Q: The target is a DUF3243 domain-containing protein.

Target sequence: MTKIEQLKAELIRLTVEKGYPEELGTLMAAQLGTEYAMNRMVSYLSHVTPGSAEEMVDEMLAICDDRNFFMEKKKAEHYQQKYNQMLWDAKNN

Starting nanobody, numbered sequentially along its chain: QVQLQESGGGLVQAGGSLRLSCAASGSISSTTITTWYRQAPGKQREWVATMFKEGRTFYASSVEGRFTLSRDNAKNTVYLQMNSLKPEDTAVYYCNLLKDDENYWGQGTQVTVSS

Folding the sequences together gives this model.
Amino acid sequence: MTKIEQLKAELIRLTVEKGYPEELGTLMAAQLGTEYAMNRMVSYLSHVTPGSAEEMVDEMLAICDDRNFFMEKKKAEHYQQKYNQMLWDAKNN
Amino acid sequence: QVQLQESGGGLVQAGGSLRLSCAASGSISSTTITTWYRQAPGKQREWVATMFKEGRTFYASSVEGRFTLSRDNAKNTVYLQMNSLKPEDTAVYYCNLLKDDENYWGQGTQVTVSS
Repeated sequence: MTKIEQLKAELIRLTVEKGYPEELGTLMAAQLGTEYAMNRMVSYLSHVTPGSAEEMVDEMLAICDDRNFFMEKKKAEHYQQKYNQMLWDAKNN
Repeated sequence: QVQLQESGGGLVQAGGSLRLSCAASGSISSTTITTWYRQAPGKQREWVATMFKEGRTFYASSVEGRFTLSRDNAKNTVYLQMNSLKPEDTAVYYCNLLKDDENYWGQGTQVTVSS
């Protein structure tokens, strides 16, 4: 199980533990998208019990709008492109 | 691959109504999660409403009682009925579909509410 899959499972587990629908956890994991962002949301839910689904989603959106989220997303895209180019070079050489 | 097209935005006076549409190029089912977000210039993106599986809906407190989600699976379209509009509702509205663990986004549709 990959790190992202582990974090998604933990996010969903925490969401249900706090009394919210499983589907909300699934939605948030998809929106967060990266290990970095999911770790932040998992940390939040590990220490906070949101009073509403809105409060929970607002924190998720704040994480998504954070400058570090955009920087980590750009790094992941860069490394994926670099990896794809390496695979192409190996296949065609 | 699913592509989304939002429509129905425009200029409306406070107290008016608009119905936004989010039409999908692929099938929408009861297992698809649909979310509307909005973003005003210079502001943080806001969650507006989500329709979960089987049609269960949740709304942000700022729109609850005024906005209603619905889905027409035959037309592969999700609607956001917006009533009693306020200037604070002015934003670009974005539709998101989560299907098979993949996100699909529309381009956004502008809603402008004049006082």

A: All structures here are computed models, and the binding outcomes are predictions drawn from them, not measurements.

Q: Does predicted binding go down after Phe52→Tyr in the binder's CDR2?

A: Yes, sharply. Phe52 rests against target Glu23 and Leu24, whereas the tyrosine candidate has no reliable placement on the target. The only addition is a hydroxyl, which suggests that this spot tolerates extra polarity or length poorly. The starting design remains the reference, the best so far, on which each candidate is built.

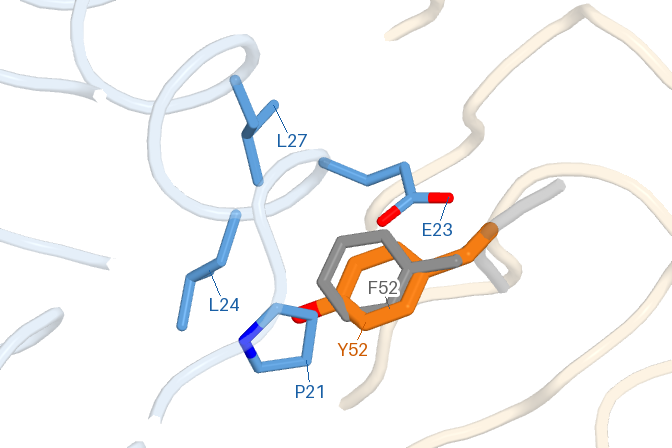
Phe52→Tyr with target Pro21, Glu23, Leu24 and Leu27, showing the old side chain in gray, the new one in orange and target residues in blue. Dashes in these pictures mark polar contacts in a single prediction; the text goes by what most predictions agree on, which may be fewer bonds.

Q: Does a candidate with Ile33→Leu in CDR1, Phe58→Tyr in CDR2 and Asp101→Glu in CDR3 lose affinity?

A: Yes, predicted affinity falls. Position 33 loses its hold on target Glu23, packing at 58 on target Pro21 fades, and the salt bridge from 101 to target Lys8 dwindles to a graze. The binder shifts and sheds other contacts too, so no single substitution can be blamed.

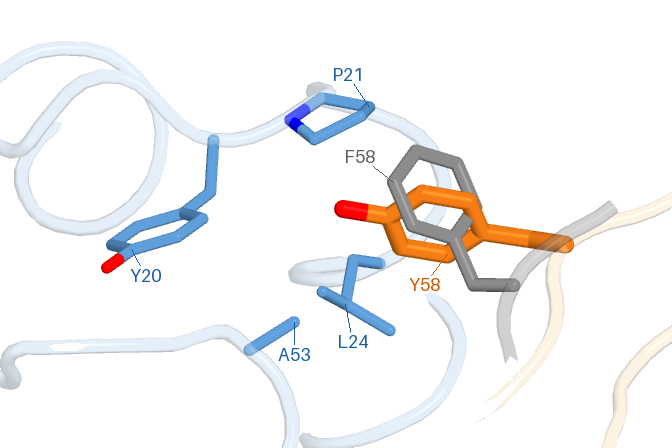
Phe58→Tyr with target Tyr20, Pro21, Leu24 and Ala53.

Q: True or false: relative to the reference, Phe52→Gly, Phe58→Met and Asp101→Asn together favor binding.

A: False; they are predicted to disfavor it. The binder sits differently, with Gly52 skimming target Leu61, Met58 against target Cys64 and Asp65, and Asn101 meeting target Tyr20 and Ala53. Removing both the ring at 52 and the charge at 101 may leave the original arrangement poorly anchored.

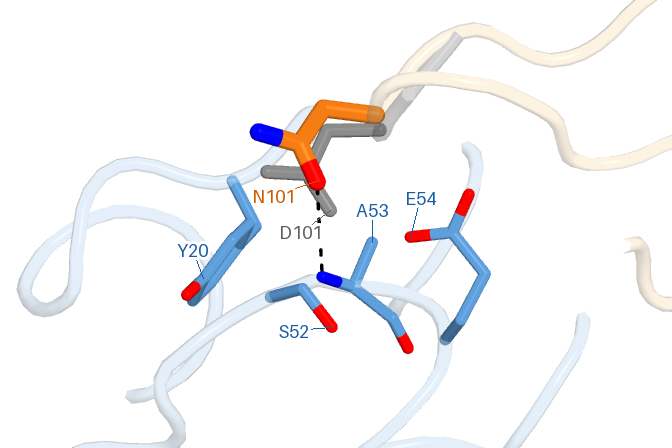
Asp101→Asn with target Tyr20, Ser52, Ala53 and Glu54, the old binder overlaid on the new pose.

Q: Does Ile33→Leu alone strengthen binding?

A: No, modeled binding weakens. The side chain moves from target Glu23 to Leu27. Binder Trp47 picks up target Ala53, but binder Lys53, Leu98 and Asp101 lose their respective contacts with target Glu23, Thr26 and Lys8. Since leucine and isoleucine are isomers, branching seems to matter here.

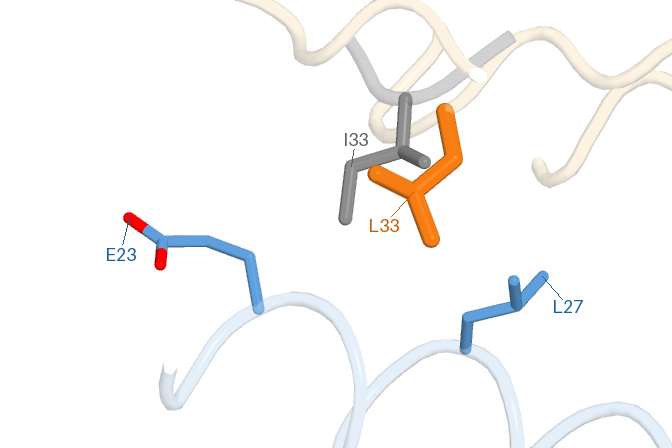
Ile33→Leu with target Glu23 and Leu27.

Q: What do Thr50→Leu in CDR2 and Leu98→Tyr in CDR3 do to affinity?

A: They lower it in the prediction. Position 50 hardly reaches the target either way. Tyr98 keeps leucine's packing on target Thr26 and Ala30, adding target Leu27 and a hydrogen bond to the Thr26 backbone. Losses elsewhere may outweigh this, including binder Arg45's salt bridge to target Asp65 and binder Asn103's hydrogen bond to target Ala30.

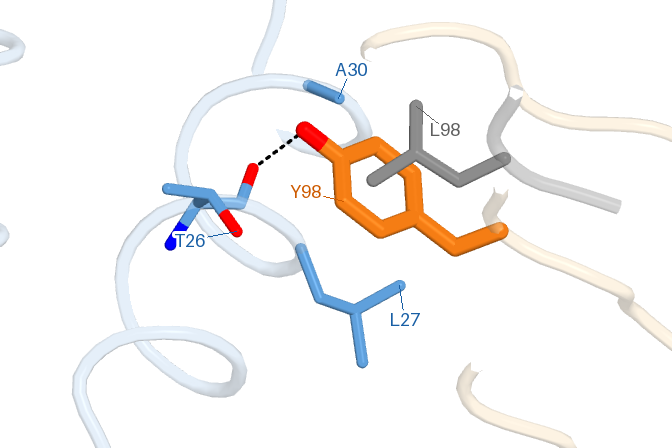
Leu98→Tyr with target Thr26, Leu27 and Ala30.

Q: Would you expect Ile33→Lys with Leu98→Tyr to help the binder engage?

A: No, the pair is expected to hinder it severely, and no dependable complex emerges. In the reference, Ile33 lies against target Glu23, and Leu98 against target Thr26 and Ala30. Lysine near glutamate looks attractive, but a long charged chain and a bulky ring may fit these packing sites badly.

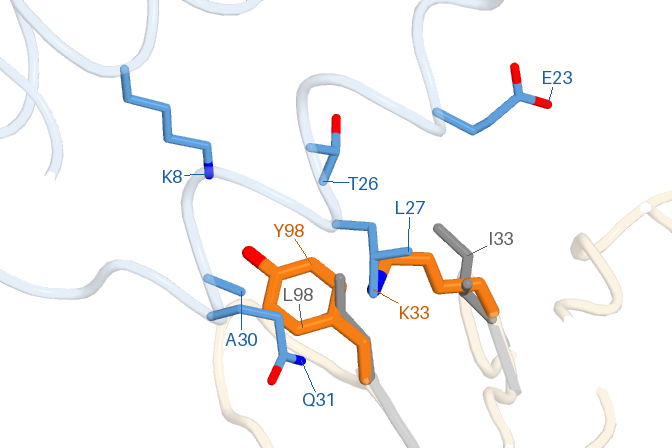
Ile33→Lys and Leu98→Tyr overlaid on the earlier pose, with target Glu23, Thr26, Leu27 and Ala30.

Q: After Phe52→Glu, Asp101→Ser and Asn103→Ser, does binding go down?

A: Yes, predicted binding drops steeply, leaving the pose uncertain. The substitutions remove the ring beside target Glu23 and Leu24, the charge paired with target Lys8, and the CDR3 amide that hydrogen-bonds to target Ala30 and Gln31. Binder Glu52 might also repel target Glu23, though these effects cannot be separated.

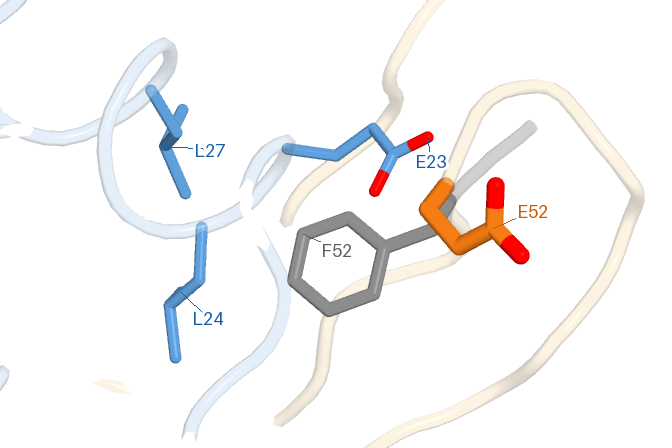
Phe52→Glu with target Glu23, Leu24 and Leu27.

Q: Does the Phe52→Arg candidate lose affinity?

A: Yes, the computed loss is large, and the binder has no convincing placement. Arginine could in principle pair with target Glu23, but phenylalanine's nonpolar packing against that residue and target Leu24 appears to matter more than an opposite charge.

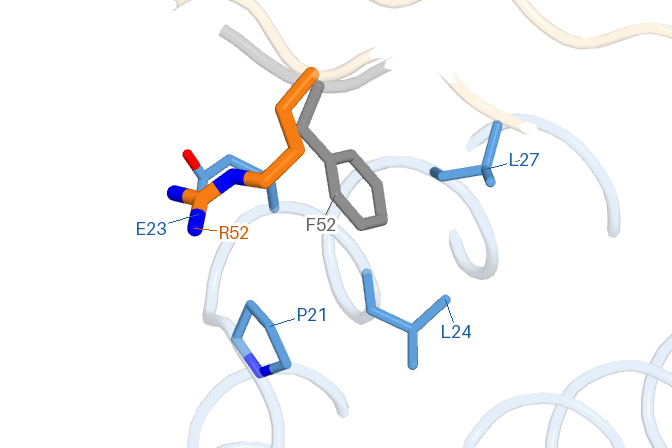
Phe52→Arg overlaid on the earlier pose, with target Pro21, Glu23, Leu24 and Leu27.

Q: True or false: Arg56→Gln in CDR2 favors binding.

A: True, according to the prediction, and this candidate becomes the reference. Arg56 only brushes target Pro21, and Gln56 has no lasting target contact, but the backbone of binder Lys53 gains a hydrogen bond to target Glu23. The benefit may therefore be indirect, through how the loop settles.

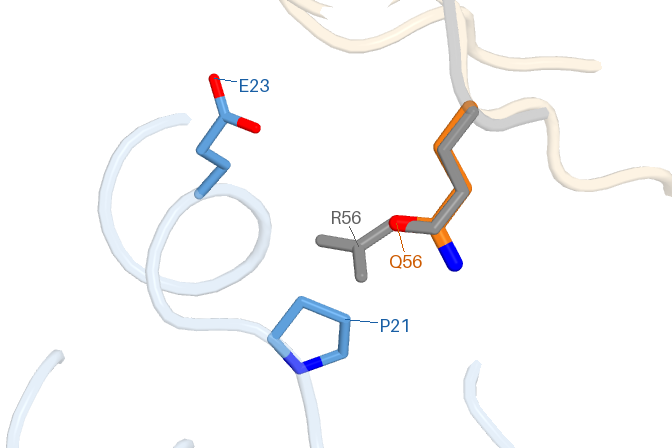
Arg56→Gln with target Pro21 and Glu23.

Q: Do Ile33→Asn and Phe52→Lys strengthen binding?

A: No, modeled binding is much weaker, with no trustworthy pose. In the reference, both positions lean on target Glu23, and Phe52 also covers target Pro21 and Leu24. Making both polar probably strips away the nonpolar surface this patch favors.

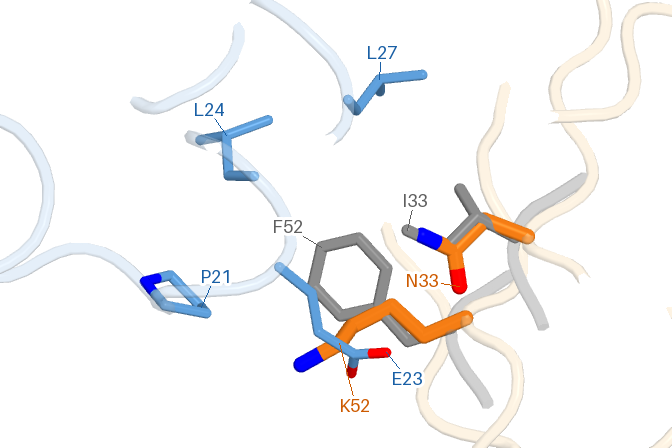
Phe52→Lys and Ile33→Asn overlaid on the earlier pose, with target Pro21, Glu23, Leu24 and Leu27.

Q: What do Phe58→Tyr, Asp101→Asn and Asn103→Tyr do to affinity?

A: They lower predicted affinity. Tyr58 sits more firmly on target Pro21, and Tyr103 spreads over target Leu27, Ala30 and Gln31, keeping the Gln31 hydrogen bond. However, the bond to the target Ala30 backbone and the salt bridge to target Lys8 disappear, while binder Glu46 approaches the like-charged target Glu54. The added packing apparently cannot cover those costs.

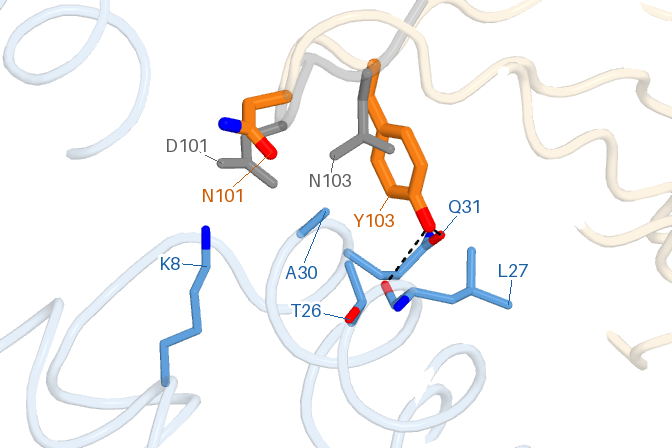
Asn103→Tyr and Asp101→Asn with target Lys8, Leu27, Ala30 and Gln31.

Q: Would you expect Thr50→Asn with Asp101→Asn to help engagement?

A: No, they are predicted to hinder it greatly, and no clear binding mode remains. Thr50 lightly touches target Leu27, where a more polar amide may be unwelcome, and neutral Asn101 cannot form aspartate's salt bridge with target Lys8. Either or both could be responsible.

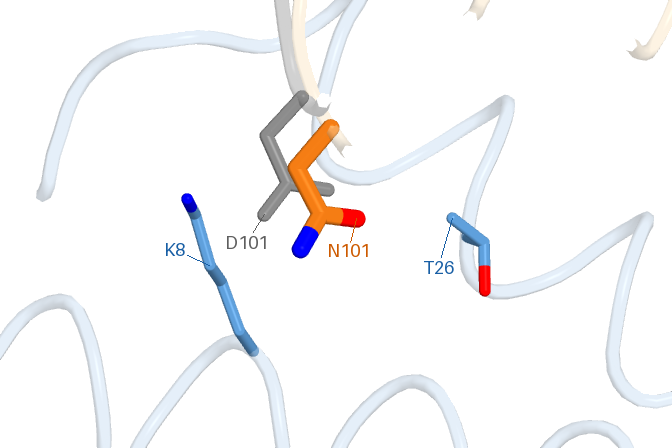
Asp101→Asn with target Lys8 and Thr26.

Q: Does binding go down with Leu98→Tyr by itself?

A: Yes, predicted binding falls a long way. Both side chains lie against target Thr26 and Ala30, so the contacts do not explain the drop. The larger ring may simply fit less well against this helix.

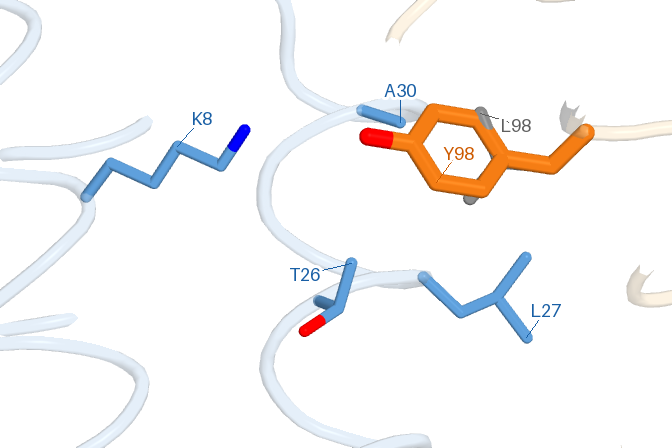
Leu98→Tyr with target Lys8, Thr26, Leu27 and Ala30.

Q: Does the candidate with Lys53→Ser and Phe58→Leu, both in CDR2, lose affinity?

A: No, it gains predicted affinity and becomes the reference, retaining Gln56. Ser53 keeps the backbone hydrogen bond to target Glu23 and replaces lysine's packing there with a side-chain hydrogen bond. Position 58 trades a faint touch on target Pro21 for one on target Ala53. A short hydroxyl donor plausibly suits the carboxylate, but neither substitution is tested alone.

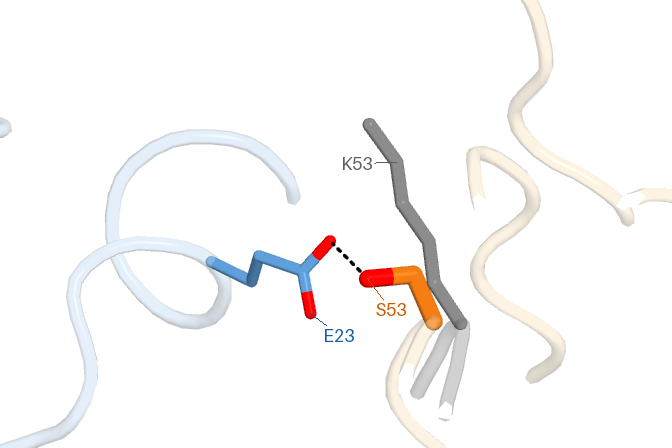
Lys53→Ser with target Glu23.

Q: True or false: Ser53→Tyr with Leu98→Ile favors binding.

A: False; the pair strongly disfavors computed binding, and the binder cannot be placed with confidence. Tyrosine is probably too long to reproduce serine's hydrogen bond to target Glu23, and isoleucine's earlier branch may disturb packing on target Thr26 and Ala30. Their separate contributions are unknown.

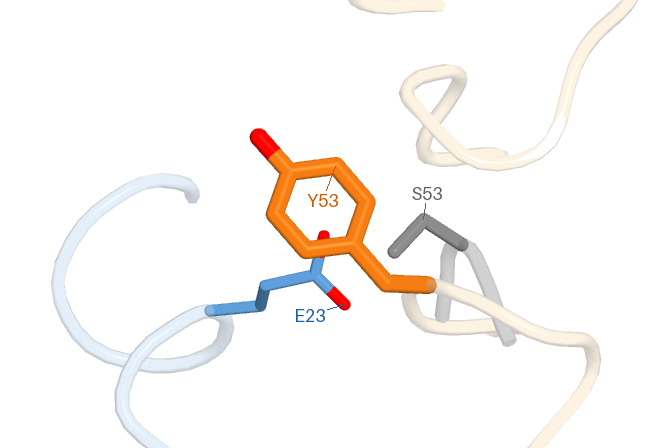
Ser53→Tyr overlaid on the earlier pose, with target Glu23.

Q: Do Thr32→Tyr in CDR1, Phe52→Leu in CDR2 and Lys99→Gln in CDR3 strengthen binding?

A: Yes, modeled binding strengthens, and all three join the reference. Positions 32 and 99 make no stable target contact before or after. Leu52 holds target Pro21 and Glu23 but releases Leu24. As the pose shifts, binder Leu58 takes up target Leu24, and binder Leu98 adds target Leu27. A smaller residue that stays nonpolar at 52 may allow this repacking, though the credit belongs to the set.

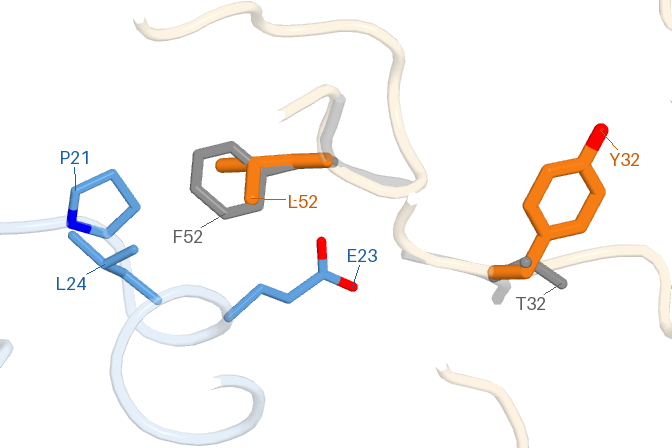
Phe52→Leu and Thr32→Tyr with target Pro21, Glu23 and Leu24.

Q: What does Glu54→Asp in the binder's CDR2 do to affinity?

A: Nothing meaningful; predicted affinity holds steady, and the reference keeps its glutamate. Either side chain only grazes target Glu23, so shortening it while preserving the charge probably changes little.

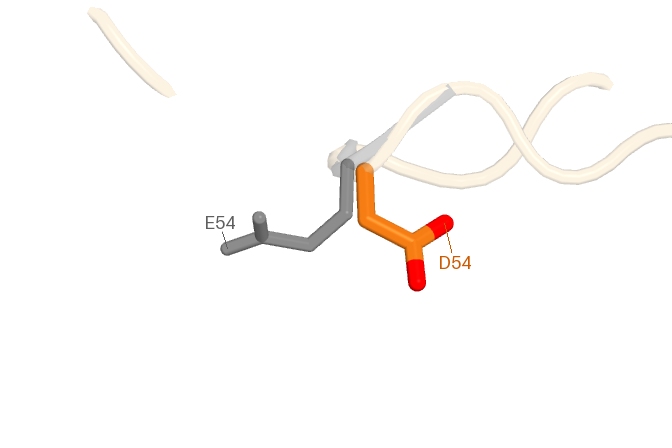
Glu54→Asp in the binder, with no target residue near enough to draw.

Q: Would you expect Glu102→Val in CDR3 to help engagement?

A: No, predicted engagement seems unaffected, and the substitution is not kept. The pose shifts, but neither residue makes sustained contact with the target, which may explain why such different chemistry is tolerated.

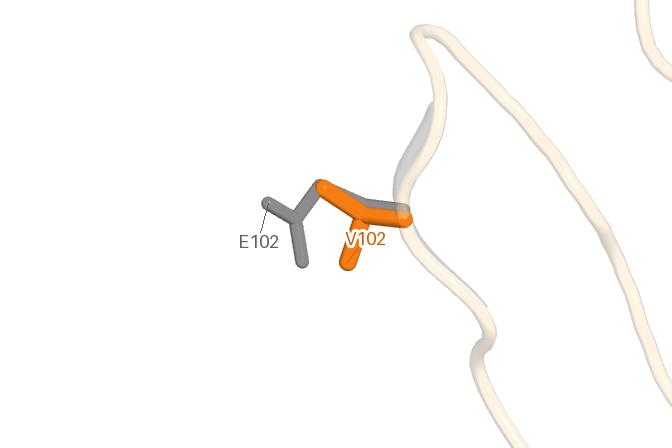
Glu102→Val with the old binder overlaid on the new pose and no target residue near enough to draw.

Q: Which design comes out best overall?

A: The one carrying Thr32→Tyr, Phe52→Leu, Lys53→Ser, Arg56→Gln, Phe58→Leu and Lys99→Gln. It is predicted to bind far better than the starting design, with a confidently modeled interface.

Final sequence: QVQLQESGGGLVQAGGSLRLSCAASGSISSTYITTWYRQAPGKQREWVATMLSEGQTLYASSVEGRFTLSRDNAKNTVYLQMNSLKPEDTAVYYCNLLQDDENYWGQGTQVTVSS

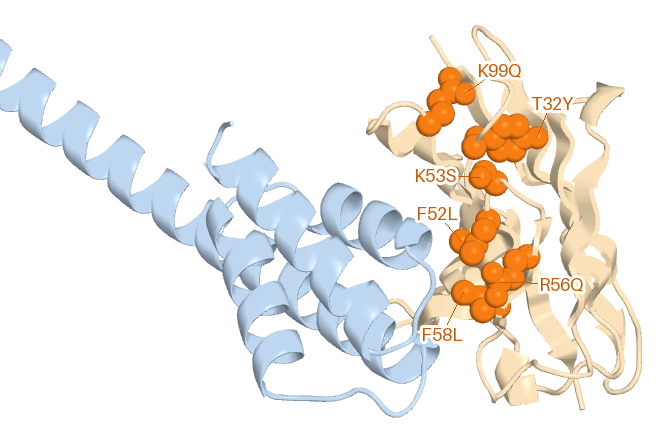
The whole final complex, with the target in pale blue, the binder in pale orange and side chains that differ from the start as orange spheres.

Q: What does this target want from a binder?

A: The predictions favor medium-sized nonpolar side chains along the mostly helical stretch from target Pro21 to Ala30. Binder Ile33 meets target Glu23, binder Leu52 covers target Pro21 and Glu23, binder Leu58 meets target Leu24, and binder Leu98 spans target Thr26, Leu27 and Ala30.

Around them, short polar side chains are favored: binder Ser53 hydrogen-bonds to target Glu23, binder Asp101 pairs with target Lys8, and binder Asn103 bonds to target Gln31 and the Ala30 backbone.

The framework also contributes, although no candidate varies it. Binder Tyr37 rests on target Leu61, binder Trp47 on target Glu54 and Val57, and binder Trp105 on target Gln31, while binder Ser61 hydrogen-bonds to target Glu54.

In the binder, the predictions argue most directly against tyrosine or arginine at 52, leucine at 33 and tyrosine at 98. Other charged residues at 52, polar residues at 33 and replacements for Asp101 or Asn103 also fare poorly, though they appear only in combinations. Overall, the predictions favor close aliphatic packing with the polar anchors intact over added aromatic bulk.